The target is a PIN domain-containing protein from Pseudomonadota.

Target sequence: MRYLLDSNIFIQSANLEYRHRFCANFWKLLVELHHQGLVYSIQAVEKEINNKKDDLSAWIAQLPQGFFLDELQAQLEYANIIGWSVGEAQYTDAAKNEFAQGNKADAWLVALAKREGMGIITHETYDPNIKKRIKIPNACRAAGVTVVPFYPFLASIAQGNFDINHNGVTDHLQQ

Starting minibinder sequence: MKARLKKRLERMIKNGKYSRYEVIALASEVYEETGDLEPFKEFIKNYQKGSDEEQKKSLIKLLKRLLKELESK

This is the structural model for those sequences.
Amino acid sequence: MRYLLDSNIFIQSANLEYRHRFCANFWKLLVELHHQGLVYSIQAVEKEINNKKDDLSAWIAQLPQGFFLDELQAQLEYANIIGWSVGEAQYTDAAKNEFAQGNKADAWLVALAKREGMGIITHETYDPNIKKRIKIPNACRAAGVTVVPFYPFLASIAQGNFDINHNGVTDHLQQ
Amino acid sequence: MKARLKKRLERMIKNGKYSRYEVIALASEVYEETGDLEPFKEFIKNYQKGSDEEQKKSLIKLLKRLLKELESK
């Protein structure tokens, strides 16, 4: 199975655990996982990251062409996931309206993952009680999209100093 | 089903009171009725990349386009 990375995978890694200055191998691992055909993101995520002109946005500019997929091809799936939110009693009108903002990546991530049969890697967790925000895992459950937590994913495909665990990569691709 | 969708579109256009998610969901319902995705394709390109004001203008255009779609064959 191929995976889409949400915005917070990049932003949290760059600001907290895997800063470029002392964790260069982590960022090289992400590029290599893409070359293996395992990880991608979407252009809406790239745009969110580029709102800040920082080291992360500079690194994003160096990524291979095709790392950020064009989610506009998933426009029908996008309309369907927004349509699902209308009938949901759990969420406030404000939460539904925020989820439906054209430049917000969350709904587009779910839409493209659904269209392409991809999973989503995120730090967000499913929350059956949240009202003020539609979280990615909650929308994924409605769409039948697989959600994977980042650190368990990383543990399955990395070893040592962020070298590829090729058995882990093969197991994911053969799913 | 056309008549119900048409009345909803007319009301939204007349009073100007609607949420983004309502308009996008209604576009899906109109697509199911007409089989024509072209109004949504035209809308979504500008909507995704636009500022908040540009997104609001795109929603108004979409509402009018959807009503026109239901009035024609």
């Amino acid at each position: 199975m191929r995976y889409l990375l949400d915005s917070n995978i990049f932003i949290q890694s760059a600001n907290l655990e895997y800063r470029h200055r002392f964790c260069a191998n982590f960022w090289k691992l992400l590029v290599e996982l893409h070359h293996q055909g395992l990880v991608y993101s979407i252009q809406a995520v790239e745009k969110e990251i580029n709102n800040k002109k920082d080291d992360l946005s500079a690194w994003i500019a160096q990524l291979p062409q095709g790392f950020f997929l064009d989610e506009l091809q998933a426009q029908l799936e996008y309309a369907n996931i927004i349509g699902w939110s209308v009938g949901e009693a759990q969420y406030t009108d404000a939460a539904k309206n925020e989820f439906a903002q054209g430049n917000k990546a969350d709904a587009w991530l779910v839409a493209l993952a659904k269209r392409e049969g991809m999973g989503i890697i995120t730090h967000e967790t499913y929350d059956p009680n949240i009202k003020k925000r539609i979280k990615i895992p909650n929308a994924c459950r409605a769409a039948g999209v697989t959600v994977v937590p980042f650190y368990p994913f990383l543990a399955s495909i990395a070893q040592g100093n962020f070298d590829i665990n090729h058995n882990g990569v093969t197991d994911h691709l053969q799913q | 089903m056309k008549a119900r969708l048409k009345k909803r579109l007319e009301r939204m256009i007349k009073n100007g009171k609607y949420s983004r998610y309502e308009v996008i969901a209604l576009a899906s319902e109109v697509y199911e009725e007409t089989g024509d995705l072209e109004p949504f394709k035209e809308f979504i390109k500008n909507y995704q990349k636009g500022s908040d004001e540009e997104q609001k203008k795109s929603l108004i255009k979409l509402l009018k386009r959807l009503l026109k779609e239901l009035e024609s064959k």

None of these binders has been made or tested, so every structure and binding effect described here is a prediction.

Q: What do Y47->A and Q48->E do to the starting binder?

A: Both sit in binder helix 3. Y47 hydrogen-bonds to the backbone of target A100 and lies against Q101 and G102, while Q48 hydrogen-bonds to target E71 and touches L72, G102 and W108. Predicted binding is sharply reduced, and no reliable pose emerges. Losing the tyrosine ring or placing an acid beside E71 could each be responsible.

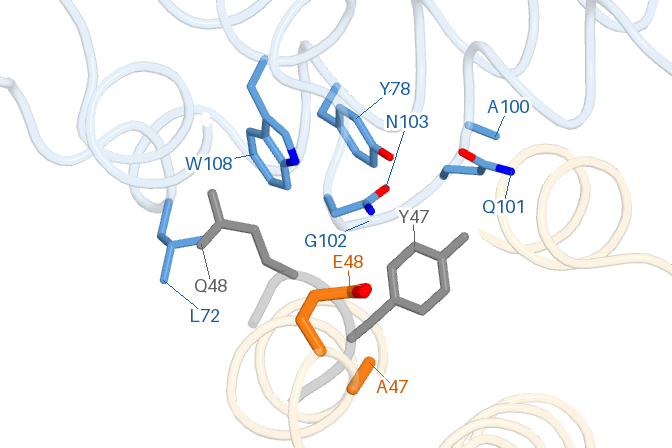
Q48->E and Y47->A near target L72, A100, G102 and W108, with old side chains gray, new ones orange and target residues blue. Each close-up shows one of several predicted models, with close polar atoms joined by dashes; the discussion ignores those that don't recur across predictions.

Q: How does the binder fare with F40->L and Q55->L?

A: F40, in helix 3, rests on target Q75 and A79, and Q55, in helix 4, hydrogen-bonds to the backbone of target G102. The modelled interface deteriorates severely, leaving the binder's placement uncertain. Leucine offers neither a broad ring nor a polar tip, so either loss may matter.

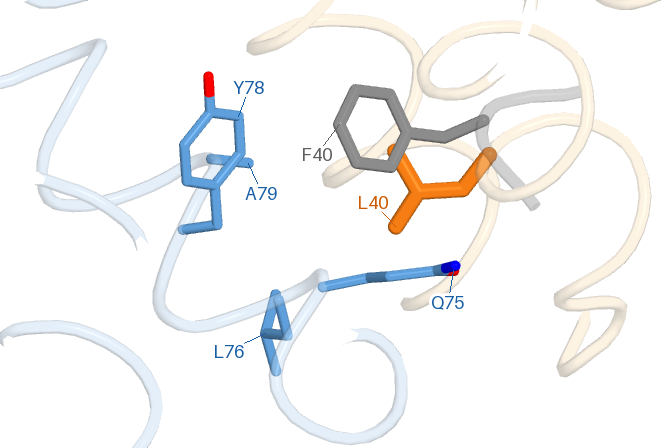
F40->L beside target Q75, L76, Y78 and A79.

Q: What about R20->T with K41->L?

A: R20, in helix 2, touches target N97 and Q101 and forms a backbone hydrogen bond with N97. K41, in helix 3, only grazes target Q75. Predicted binding is greatly reduced, with no dependable pose. R20 has more contacts to lose, making the short threonine the likelier cause.

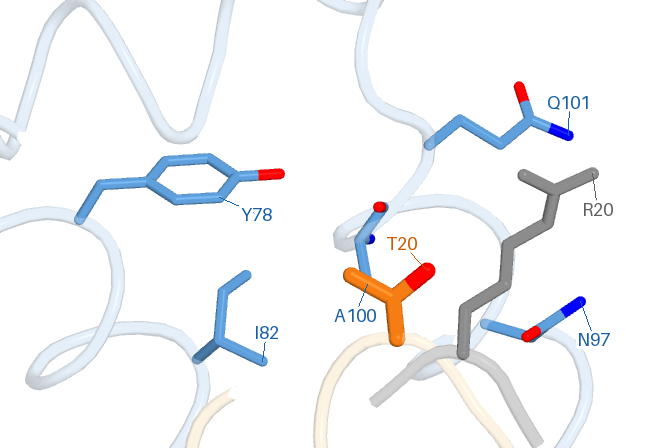
R20->T near target N97, A100 and Q101, overlaid on the earlier design's pose.

Q: What follows from N15->T and Q48->K?

A: N15, in helix 1, has no lasting contact with the target, whereas Q48 hydrogen-bonds to target E71. Predicted binding is essentially unchanged, so the starting design remains the baseline. K48 forms a salt bridge with E71 and keeps L72 and W108 but loses G102, plausibly an even trade. T15 stays out of the interface.

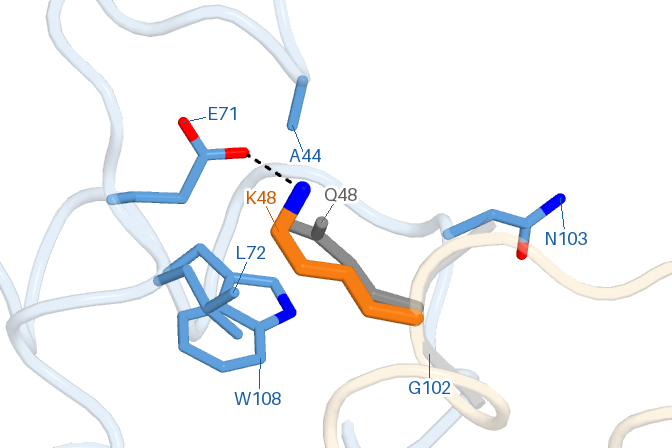
Q48->K among target E71, L72, G102 and W108.

Q: What happens with R20->K and Y47->R?

A: Binder R20 and Y47 both touch the target stretch from N97 to G102. A steep deterioration of the modelled interface follows, and the pose becomes unreliable. Lysine preserves the charge at position 20, so charge there appears insufficient to hold the complex, though losing the ring at 47 could explain the result alone.

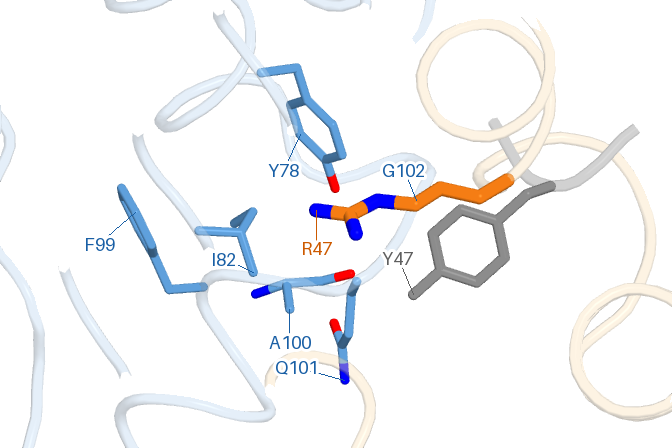
Y47->R near target A100, Q101 and G102, overlaid on the earlier design's pose.

Q: How do Y21->F, Y47->F and Q48->I work together?

A: Y21, in helix 2, hydrogen-bonds to target D93 and touches V86, K96 and N97. Y47 and Q48 hydrogen-bond to target A100 and E71, respectively. Predicted binding is heavily reduced, and no convincing pose is found. Three hydrogen-bonding groups disappear at once, and this variant cannot show which matter.

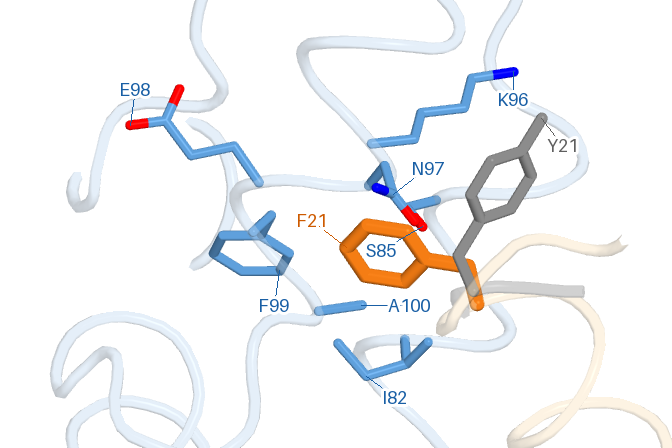
Y21->F near target I82, K96 and N97, overlaid on the earlier design's pose.

Q: What is the effect of R20->M, A25->E and F40->W?

A: R20 contacts target N97 and Q101, A25 in helix 2 brushes target G83 and V86, and F40 lies on target Q75 and A79. The modelled interface deteriorates drastically, without a trustworthy pose. Methionine lacks arginine's polar end, and the larger residues at 25 and 40 may crowd the target helix.

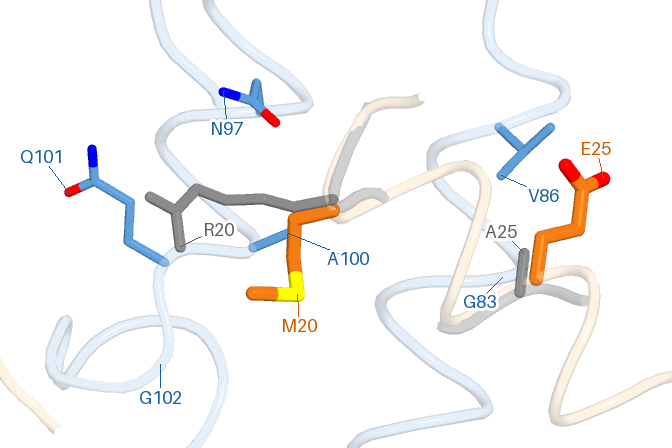
R20->M and A25->E near target G83, V86, N97 and Q101, overlaid on the earlier design's pose.

Q: What comes of K41->E, I44->M and Q48->K?

A: Along binder helix 3, K41 grazes target Q75, I44 sits against L72, Q75, Y78 and W108, and Q48 hydrogen-bonds to E71. Predicted binding is improved, and this variant becomes the baseline.

M44 touches target L72, Y78 and W108, K48 forms a salt bridge with E71, and E41 still only skims Q75. Binder Y47 gains a hydrogen bond to the backbone of target G102. Flexible methionine may fit the aromatic patch better, but no single change can be credited.

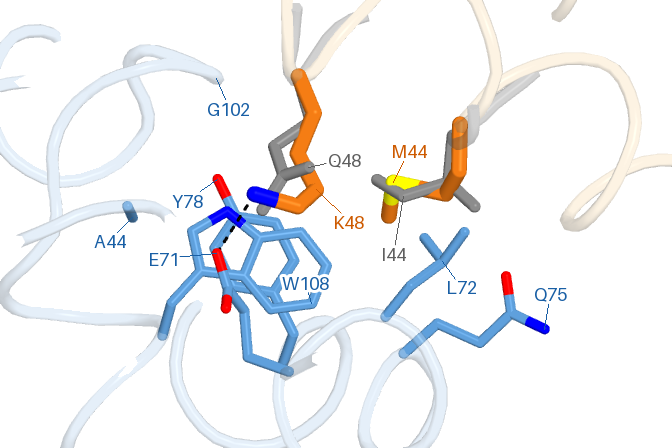
Q48->K and I44->M among target E71, L72, Y78 and W108.

Q: And Y21->F with E32->K?

A: Y21 hydrogen-bonds to target D93, while E32, also in helix 2, makes no persistent target contact. The modelled interface improves, and both changes carry forward.

F21 keeps its packing on target V86, D93, K96 and N97, so the hydroxyl seems dispensable. K32 stays clear of the target. Binder K48 regains target L72, while binder Y47 and Q55 lose hydrogen bonds to target G102 and N103. These contacts do not readily explain the gain.

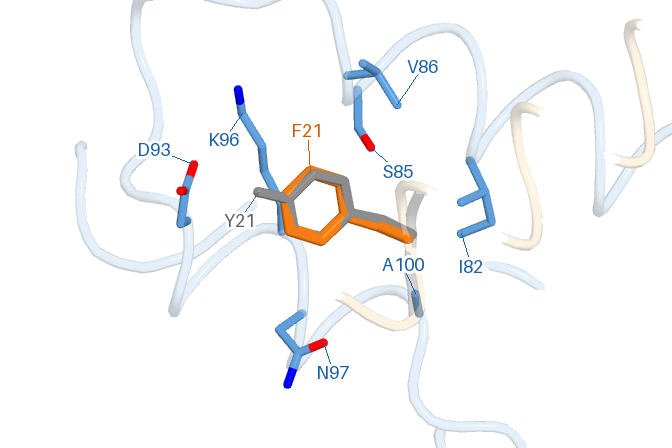
Y21->F beside target V86, D93, K96 and N97.

Q: What do S28->A and Y47->F do?

A: S28, in helix 2, touches target A79 and hydrogen-bonds to N80, and Y47 hydrogen-bonds to the backbone of target A100. Predicted binding is reduced, so the baseline stands. F47 still lies against target Q101 and G102, but A28 hardly reaches A79, and binder M44 loses a contact with target Q75. Both hydroxyl bonds are gone, and at least one probably helps seat the binder.

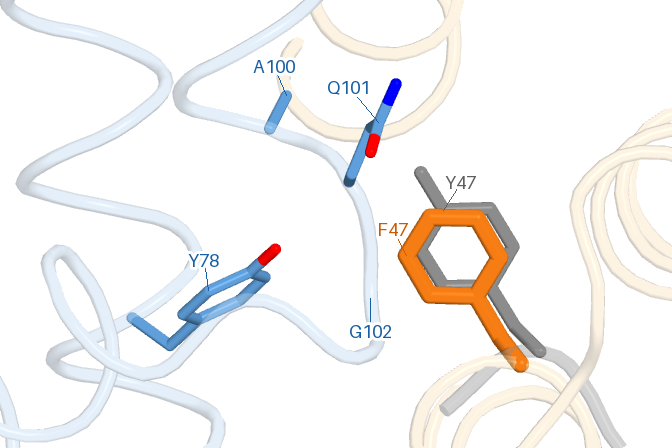
Y47->F beside target A100, Q101 and G102.

Q: What does K49->D do by itself?

A: Binder K49, in the loop after helix 3, makes only glancing contact with the target's K47. Predicted binding is improved, giving a new baseline. D49 settles against that lysine in a salt bridge, and binder K48 gains a backbone-to-backbone hydrogen bond with target N103. This lone change earns the credit, most likely by turning repulsion into attraction.

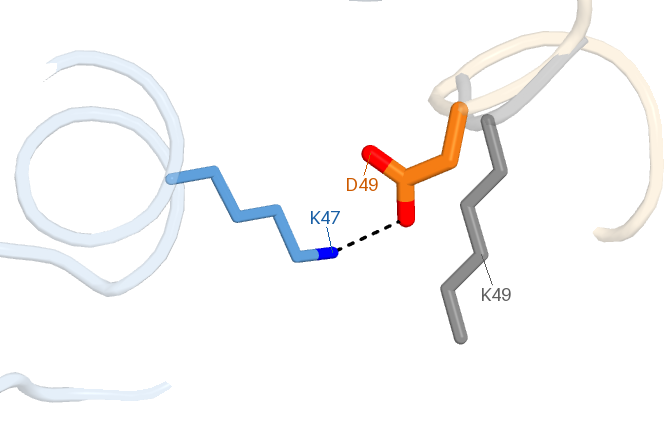
K49->D beside target K47.

Q: How about F21->Q and A25->G?

A: In the baseline, F21 touches target V86, D93, K96 and N97, and A25 rests on V86. The modelled interface improves, and the baseline takes on both changes.

Q21 keeps only V86 and K96, G25 lightly touches target A79 and G83, and binder R20 loses its backbone hydrogen bond with target N97, though another hydrogen bond to N97 remains. Smaller residues might let the helices settle together, but the contacts themselves do not account for the improvement.

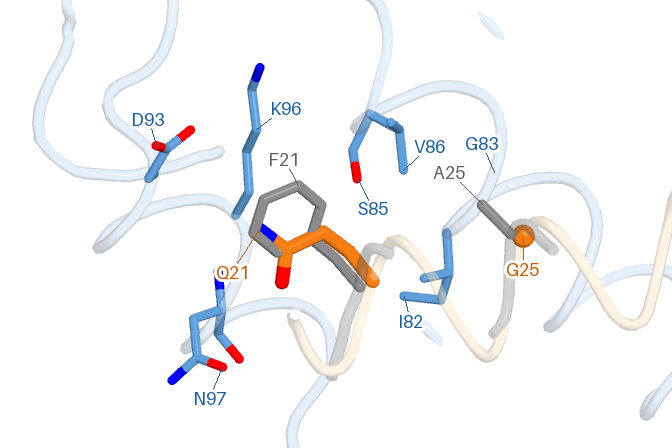
F21->Q and A25->G near target G83, V86, K96 and N97.

Q: What results from R20->L, E22->G and F40->H?

A: R20 hydrogen-bonds to target N97 and touches A100 and Q101. E22, in helix 2, skims target V86, and F40 covers target Q75, Y78 and A79. Predicted binding is severely reduced, and the pose is uncertain. Leucine has no polar tip, histidine is less hydrophobic than phenylalanine, and another glycine may loosen helix 2. Any of these could contribute.

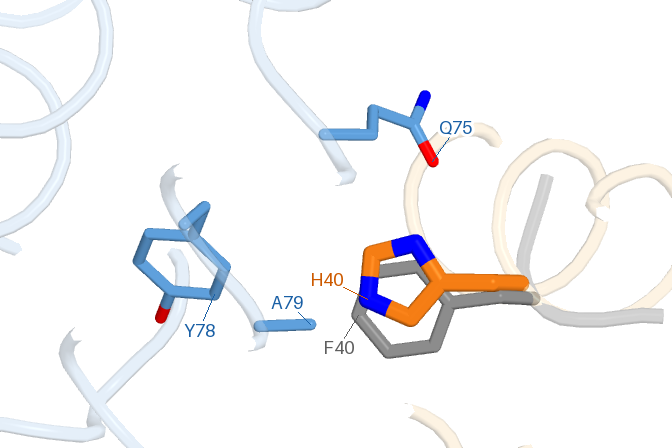
F40->H beside target Q75, Y78 and A79.

Q: Where do R20->I and Q21->N lead?

A: R20 spans target N97, A100 and Q101, while Q21 touches target V86 and K96. The modelled interface deteriorates greatly. I20 keeps only A100, whereas N21 retains both partners and binder K48 picks up target G102. The lost arginine contacts are therefore the likelier cause, although the two changes are not separated.

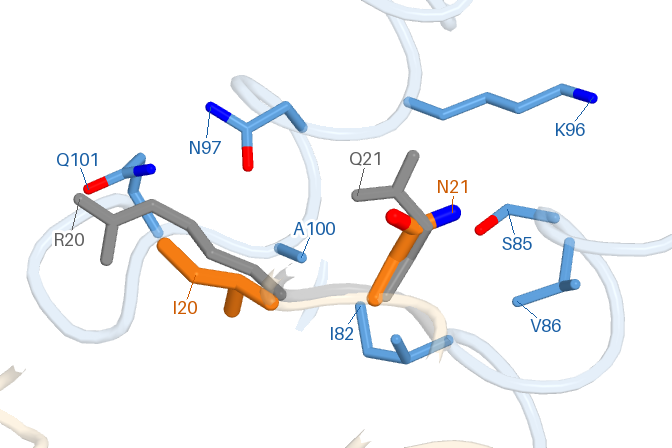
Q21->N and R20->I near target V86, K96, N97 and A100.

Q: What happens with F40->K alone?

A: F40 lies across target Q75, Y78 and A79. Predicted binding is reduced. K40 merely grazes Q75, and binder L37 loses target L76. New contacts from binder Q21, K45 and Y47 to target N97, L72 and Q101, respectively, do not compensate. This patch appears to prefer a hydrophobic ring to a charged chain.

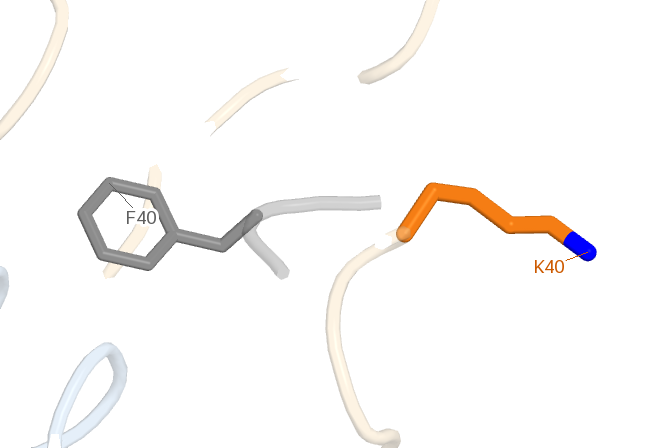
F40->K, with the old binder overlaid on the new pose and no target residue close enough to draw.

Q: What do R20->Y and Y47->I bring?

A: R20 hydrogen-bonds to target N97, and Y47 touches target G102 and hydrogen-bonds to the backbone of A100. The result is a large deterioration of the modelled interface, with no reliable pose. Tyrosine may be unable to mimic arginine's flexible reach, and isoleucine cannot supply the bond to A100.

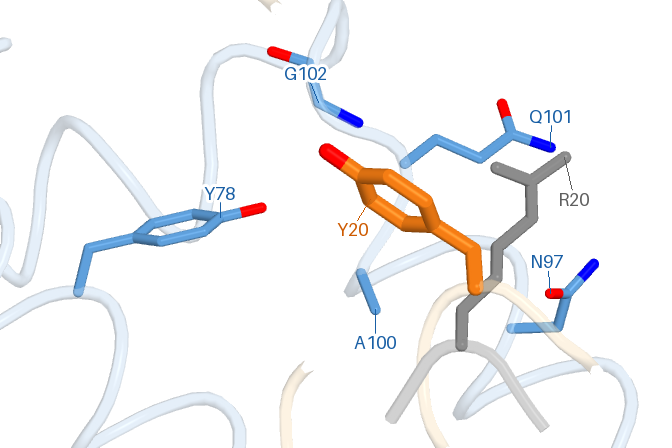
R20->Y near target N97, A100 and Q101.

Q: Which design comes out best overall?

A: It is the baseline reached with F21->Q and A25->G, which also carries E32->K, K41->E, I44->M, Q48->K and K49->D. Its predicted binding is greatly improved over the start, and its interface is modelled with confidence.

Final sequence: MKARLKKRLERMIKNGKYSRQEVIGLASEVYKETGDLEPFEEFMKNYKDGSDEEQKKSLIKLLKRLLKELESK

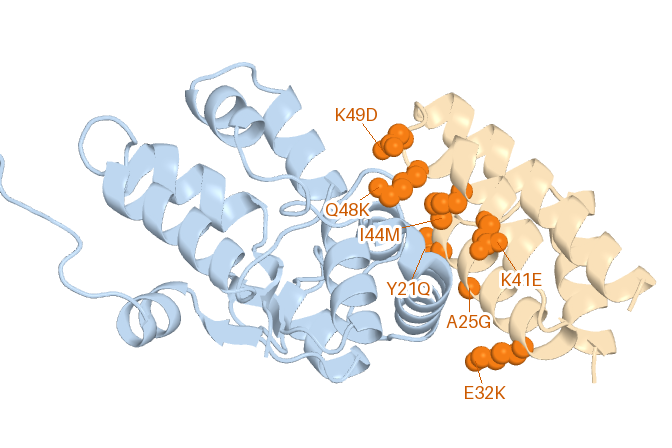
The final complex, with the target pale blue, the binder pale orange and side chains that differ from the start as orange spheres.

Q: What does this target want from a binder?

A: The predictions favor a hydrophobic center supplied by binder helices 2 and 3. Binder I24, F40 and M44 together cover target Q75, Y78, A79, I82 and W108, while binder Y31 and L37 meet target L76.

Around that center, they favor specific polar partners: arginine at binder position 20 for target N97, serine at 28 for N80, and tyrosine at 47 for the A100 backbone. Lysine at 48 complements target E71, and aspartate at 49 complements target K47, the one gain traced to a single change. Position 21 needs no aromatic ring, at least with glycine at 25.

The predictions argue against lysine at binder positions 40 and 49, and for caution in replacing R20, F40 or Y47. Every variant altering one of those three fares worse, although only F40 is ever changed alone.